# Substitutions in a minibinder against a fungal dirigent protein

The target is a dirigent protein, or possibly one domain of it, from the Sordariomycetidae. Its binding site is a surface of strands and adjoining loops.

Target sequence: MRVPILLWLSLAMSSLADPAPPPLTFLYAVNLTFNGAGTLNIGQTAMGRRVAYPISGGTFSGPLMSGVALYGLDWGLTDNRGVFREDTIYYLYTNDSAVIMVRAIGIGRNVHHTFETSAAKYMWLNNVVAFAGSRSVVGAVGLDVWQTNGTRAGG

Starting binder, 65 residues: MKKFESEDEAMDFAFKVAAGDDSELDNVEPDEEMLPDADSYRGLMLKAAAANAPGNVDLSKFLRR

The site mixes aromatic residues (F34, Y53, F84) with charged ones (R49, E86, R109), and the binder faces it with two helices and a loop. All structures and binding outcomes here are computed, not measured. Each trial is compared with the working design, the best so far.

## D37E

What does lengthening an acidic side chain in the binder's loop do? D37E is predicted to be deleterious. Neither residue holds a steady target contact. Binder L44 loses touch with target R109, but the cause is unclear.

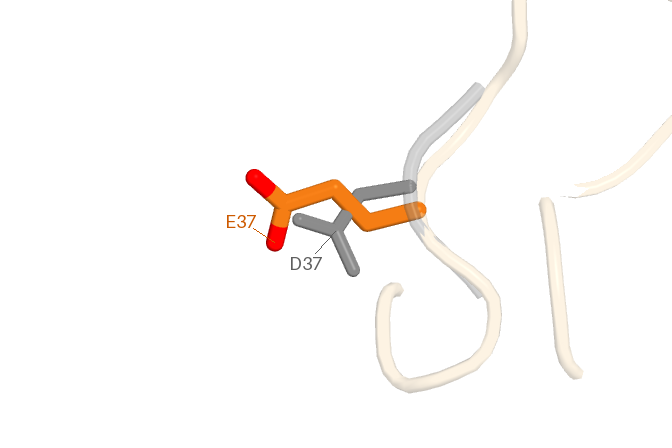
D37E, with no target residue close enough to draw; close-ups show old side chains gray, new ones orange and target residues blue. The close-ups each come from a single predicted structure, whose polar contacts are dashed; some don't hold up in repeat predictions, and the text doesn't count them.

## S40F + R42Q

How does a loop phenylalanine fare with a glutamine in helix 2? The pair is predicted to be severely damaging, with no reliable pose. Binder S40 only grazes target R109, while R42 rests against target F84. Either substitution could be responsible.

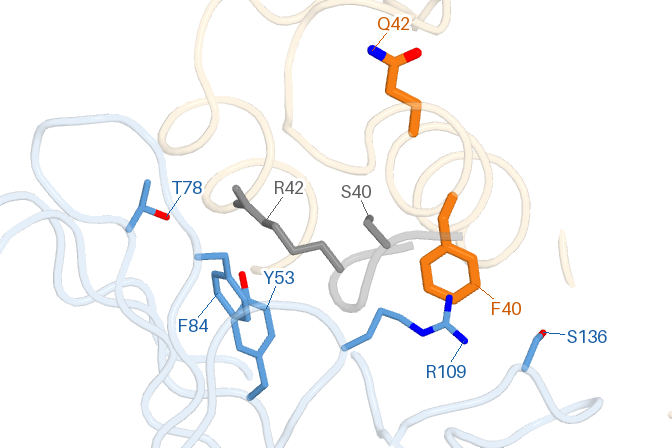
S40F + R42Q overlaid on the earlier pose, near target T78, F84 and R109.

## D8V

What follows when valine replaces this helix 1 aspartate? The prediction is strongly deleterious, and the binder's placement becomes uncertain. D8 lies against target R49 and hydrogen-bonds to T78. Valine's side chain has neither charge nor hydrogen-bonding atoms, so it probably suits this polar spot poorly.

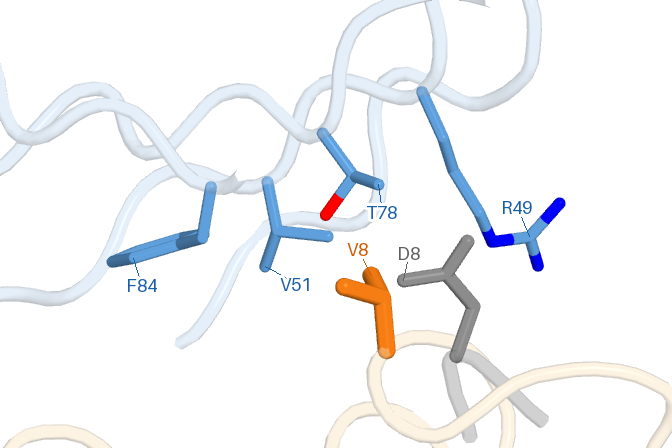
D8V near target R49, V51, T78 and F84.

## D12N + M45Q

What about an amide in each helix? Together they are predicted to be very damaging, leaving no trustworthy pose. Binder D12 hydrogen-bonds to target N41 and forms a salt bridge with R49; M45 nestles against F34, Y53 and F84. A polar amide may suit those rings poorly, but the two effects cannot be separated.

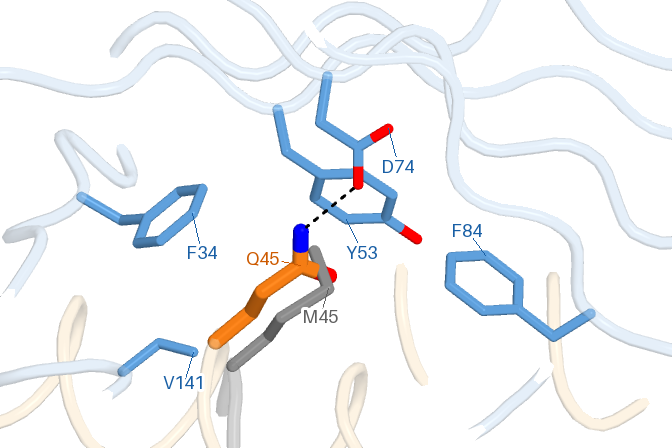
M45Q near target F34, Y53 and F84.

## M34F + D39N

How do these two loop substitutions fare? They are predicted to be beneficial, and both enter the working design. Binder position 34 has no steady target contact either way, and N39 keeps the backbone hydrogen bond that D39 makes with target R109. The contacts explain neither the gain nor which substitution supplies it.

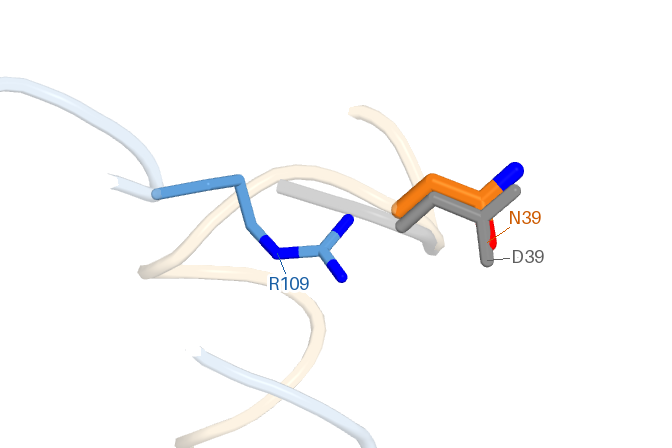
D39N beside target R109.

## A19D + L44F

What happens with a new charge in helix 1 and a ring in helix 2? The pair is predicted to be highly deleterious, and no dependable pose emerges. Binder A19 sits against target G36, and L44 fits among R109, S134, R135, S136 and V141. Either larger side chain might crowd its site.

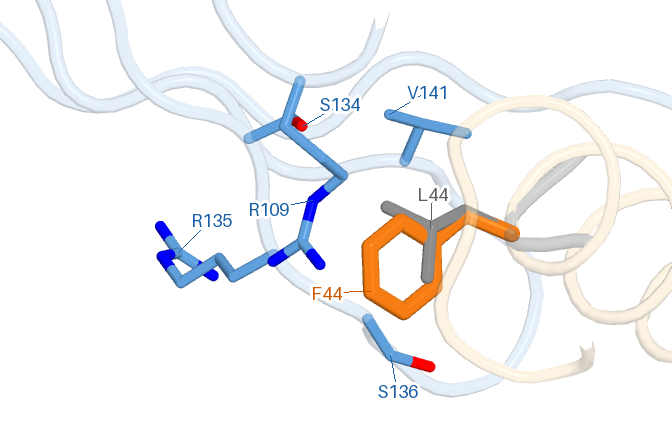
L44F overlaid on the earlier pose, near target R109, S134, S136 and V141.

## A19V + M45I

Suppose both substitutions stay hydrophobic: what then? A19V + M45I is predicted to be severely damaging, with the pose in doubt. Both branch close to the backbone, which helices tend to disfavor. Valine might also crowd target G36, or isoleucine lack methionine's flexible reach toward F34, Y53 and F84.

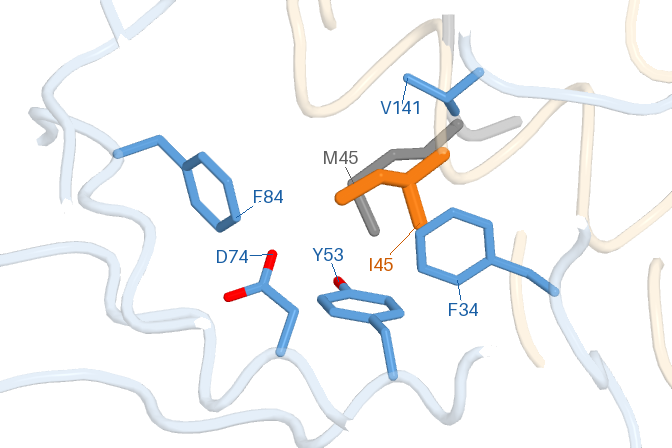
M45I near target F34, Y53 and F84.

## R42H + A51I

What do histidine and isoleucine bring to helix 2? The predicted effect is strongly deleterious, without a credible pose. In the working design, R42 hydrogen-bonds to target T78 and leans on F84, while A51 brushes V138 and G139. Lost reach at 42 or added bulk at 51 could be the cause.

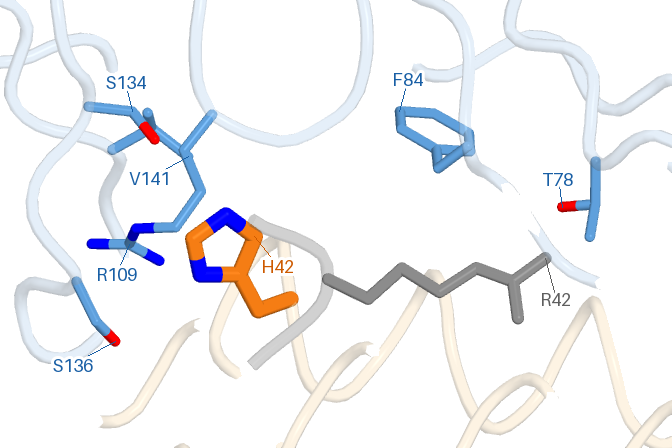
R42H with target residues including T78 and F84.

## A18P + L44I

How does a proline fare alongside a leucine isomer? This pair is predicted to be very damaging, and the binder cannot be placed reliably. A18 only skims target G36, but proline could distort helix 1. Isoleucine might also fit leucine's site between target R109 and V141 less well.

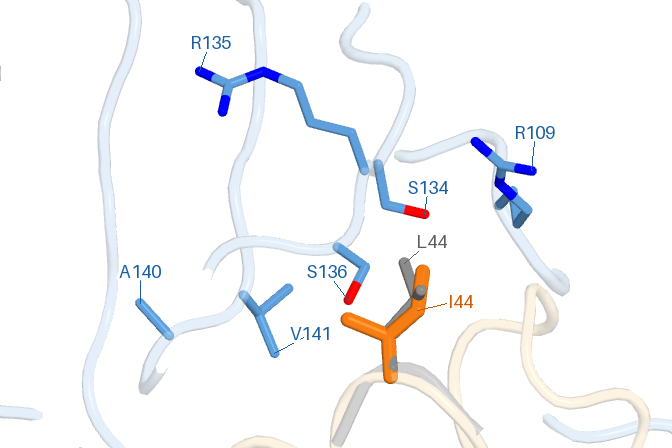
L44I near target R109, S134, S136 and V141.

## A19L + N39L

What about leucines in helix 1 and the loop? They are predicted to be highly deleterious, again with an uncertain pose. Binder position 39 bonds to target R109 through the backbone, which leucine could in principle preserve. Crowding at target G36 would fit every replacement of A19, though none is tested alone.

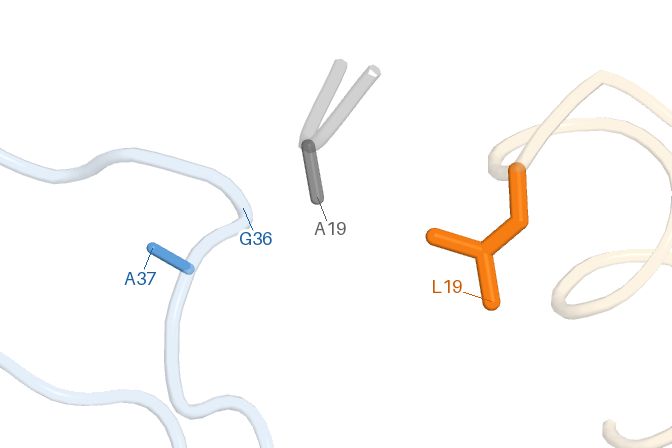
A19L overlaid on the earlier pose, near target G36 and A37.

## R42E

What does reversing the charge at binder position 42 do? R42E is predicted to be deleterious. Glutamate keeps the contact with target F84 but hydrogen-bonds to Y53 instead of T78. Binder D8 also loses T78 and R49, while E7 forms a salt bridge with R49 and M11 touches it. The new contacts apparently fail to compensate.

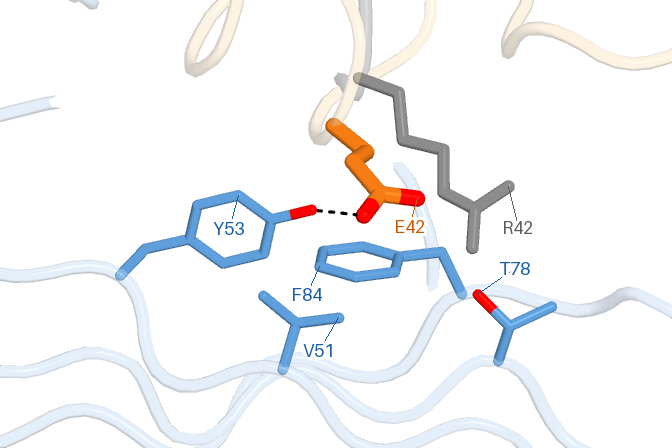
R42E near target Y53, T78 and F84.

## R42Q

And glutamine there, on its own? R42Q is predicted to be severely damaging, with no reliable pose, so it needs no help from S40F to do harm. Glutamine may be too short to bridge target F84 and T78. Why it fares worse than glutamate is unexplained.

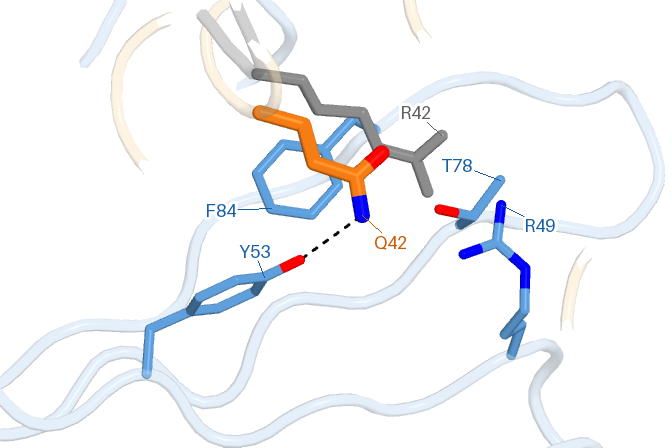
R42Q near target Y53, T78 and F84.

## A18E + A51V

What happens when an alanine in each helix grows? The pair is predicted to be strongly deleterious. Binder E18 grazes target G36 and A37, and V51 presses against G139. Binder A19 shifts from G36 to A37 and Y41 gains R109, but A49 loses N35 and N52 no longer nestles against G139. Added bulk may displace the helices.

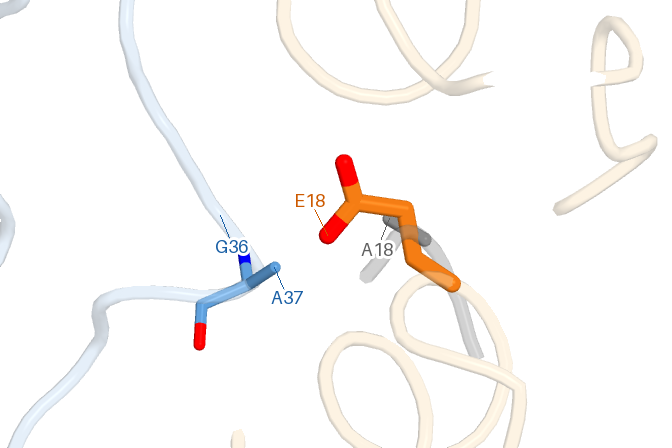
A18E beside target G36 and A37.

## N52M

How does methionine serve in place of this helix 2 asparagine? N52M is predicted to be very damaging. N52 hydrogen-bonds to the backbone of target F34 and G139, whereas methionine merely brushes F34 and S56. Other contacts shift, with binder M11 losing Y53 and L44 losing R109. The amide probably anchors this part of the helix.

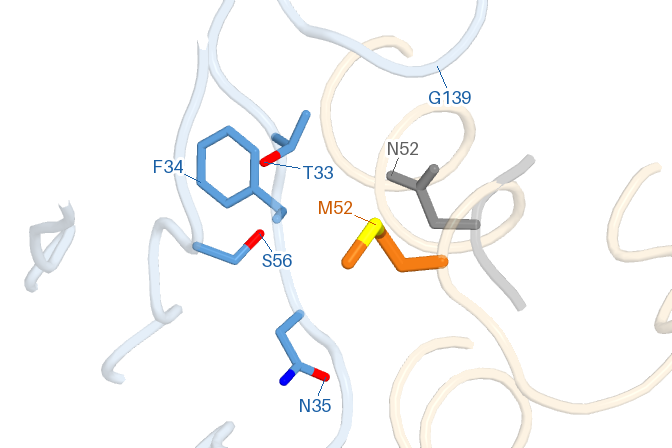
N52M near target F34, S56 and G139.

## R42I

What about a hydrophobic residue at 42? R42I is predicted to be highly deleterious and yields no dependable pose. Isoleucine cannot supply the hydrogen bond to target T78. Arginine's long stem and polar tip seem to matter together, consistent with every replacement tried.

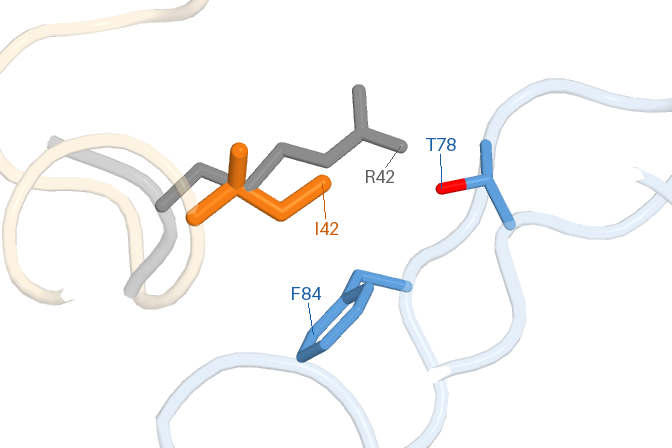
R42I near target T78 and F84.

## F15L + Y41H

What if two aromatic side chains shrink? The pair is predicted to be severely damaging, leaving the pose unresolved. Binder F15 lies against target N35 and Y53, and Y41 spans F84, E86, G108, S134 and V141. Smaller residues may leave gaps at either site.

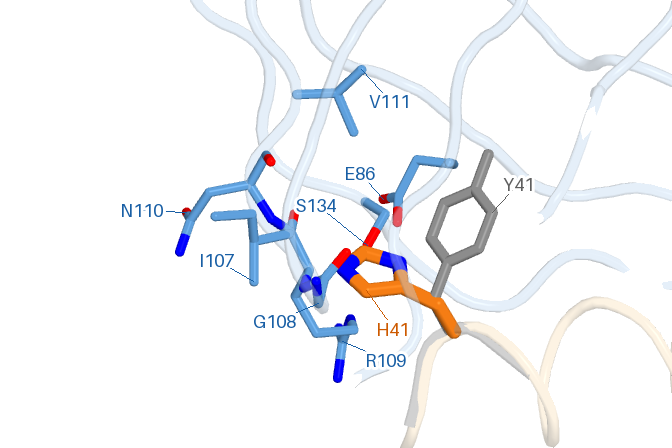
Y41H overlaid on the earlier pose, near target E86, G108 and S134.

## D12V

What does valine do at this helix 1 position? D12V is predicted to be advantageous and joins the working design. It trades the hydrogen bond to target N41 and salt bridge with R49 for close contact with N41 and V51. Binder S6 now meets R49 and F15 reaches F34 and T39, although D8 rests less against T78. Hydrophobic contact plausibly outweighs the charge pair, since burying a carboxylate costs it its water.

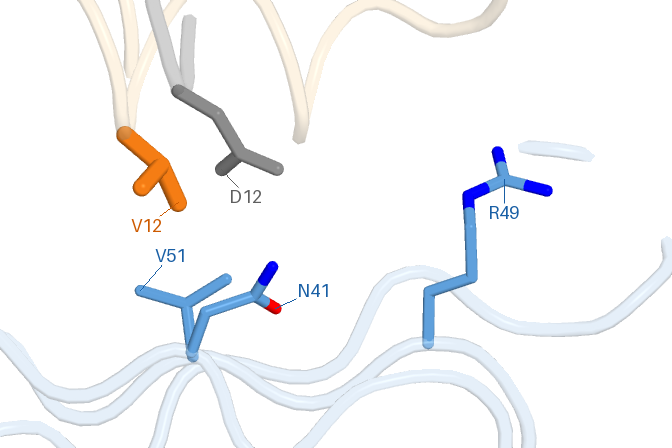
D12V near target N41, R49 and V51.

## The design with M34F + D39N + D12V

The best design overall carries these three substitutions. It is predicted to bind far better than the start, with a confidently modelled interface.

Final sequence: MKKFESEDEAMVFAFKVAAGDDSELDNVEPDEEFLPDANSYRGLMLKAAAANAPGNVDLSKFLRR

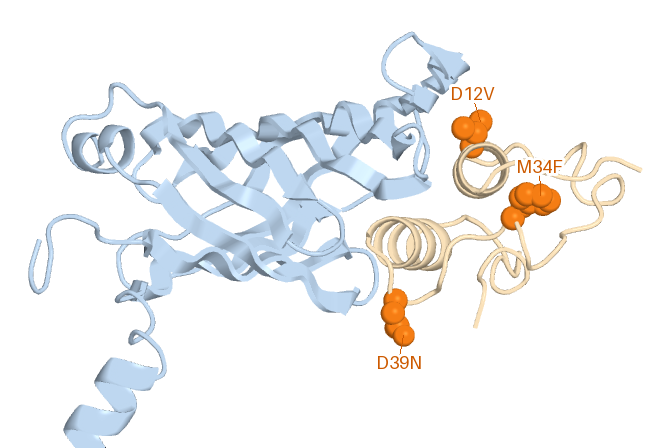
The final complex, target pale blue and binder pale orange, with changed side chains as orange spheres.

What does this target want? On helix 1, the predictions favor aspartate at binder position 8, pairing with target R49 and T78, and valine at 12, beside V51. The same substitution has opposite predicted effects at these positions, so each charge must be judged by its surroundings. On helix 2, they favor arginine at 42, reaching T78 and F84, and asparagine at 52, bonding to the target's backbone. In the loop, they favor F34 and N39 as a pair.

Binder F15 and M45 cover target F34 and Y53, with M11 alongside, while the ring of Y41 and the branched chain of L44 meet the surface around S134 and V141. Alanines at 18, 19 and 51 lie near the target's glycine-containing loops. Keeping these looks prudent, though those tested are changed only in pairs.

The predictions argue against shortening R42, putting hydrophobic residues at 8 or 52 and, more tentatively, adding bulk where the helices approach those loops.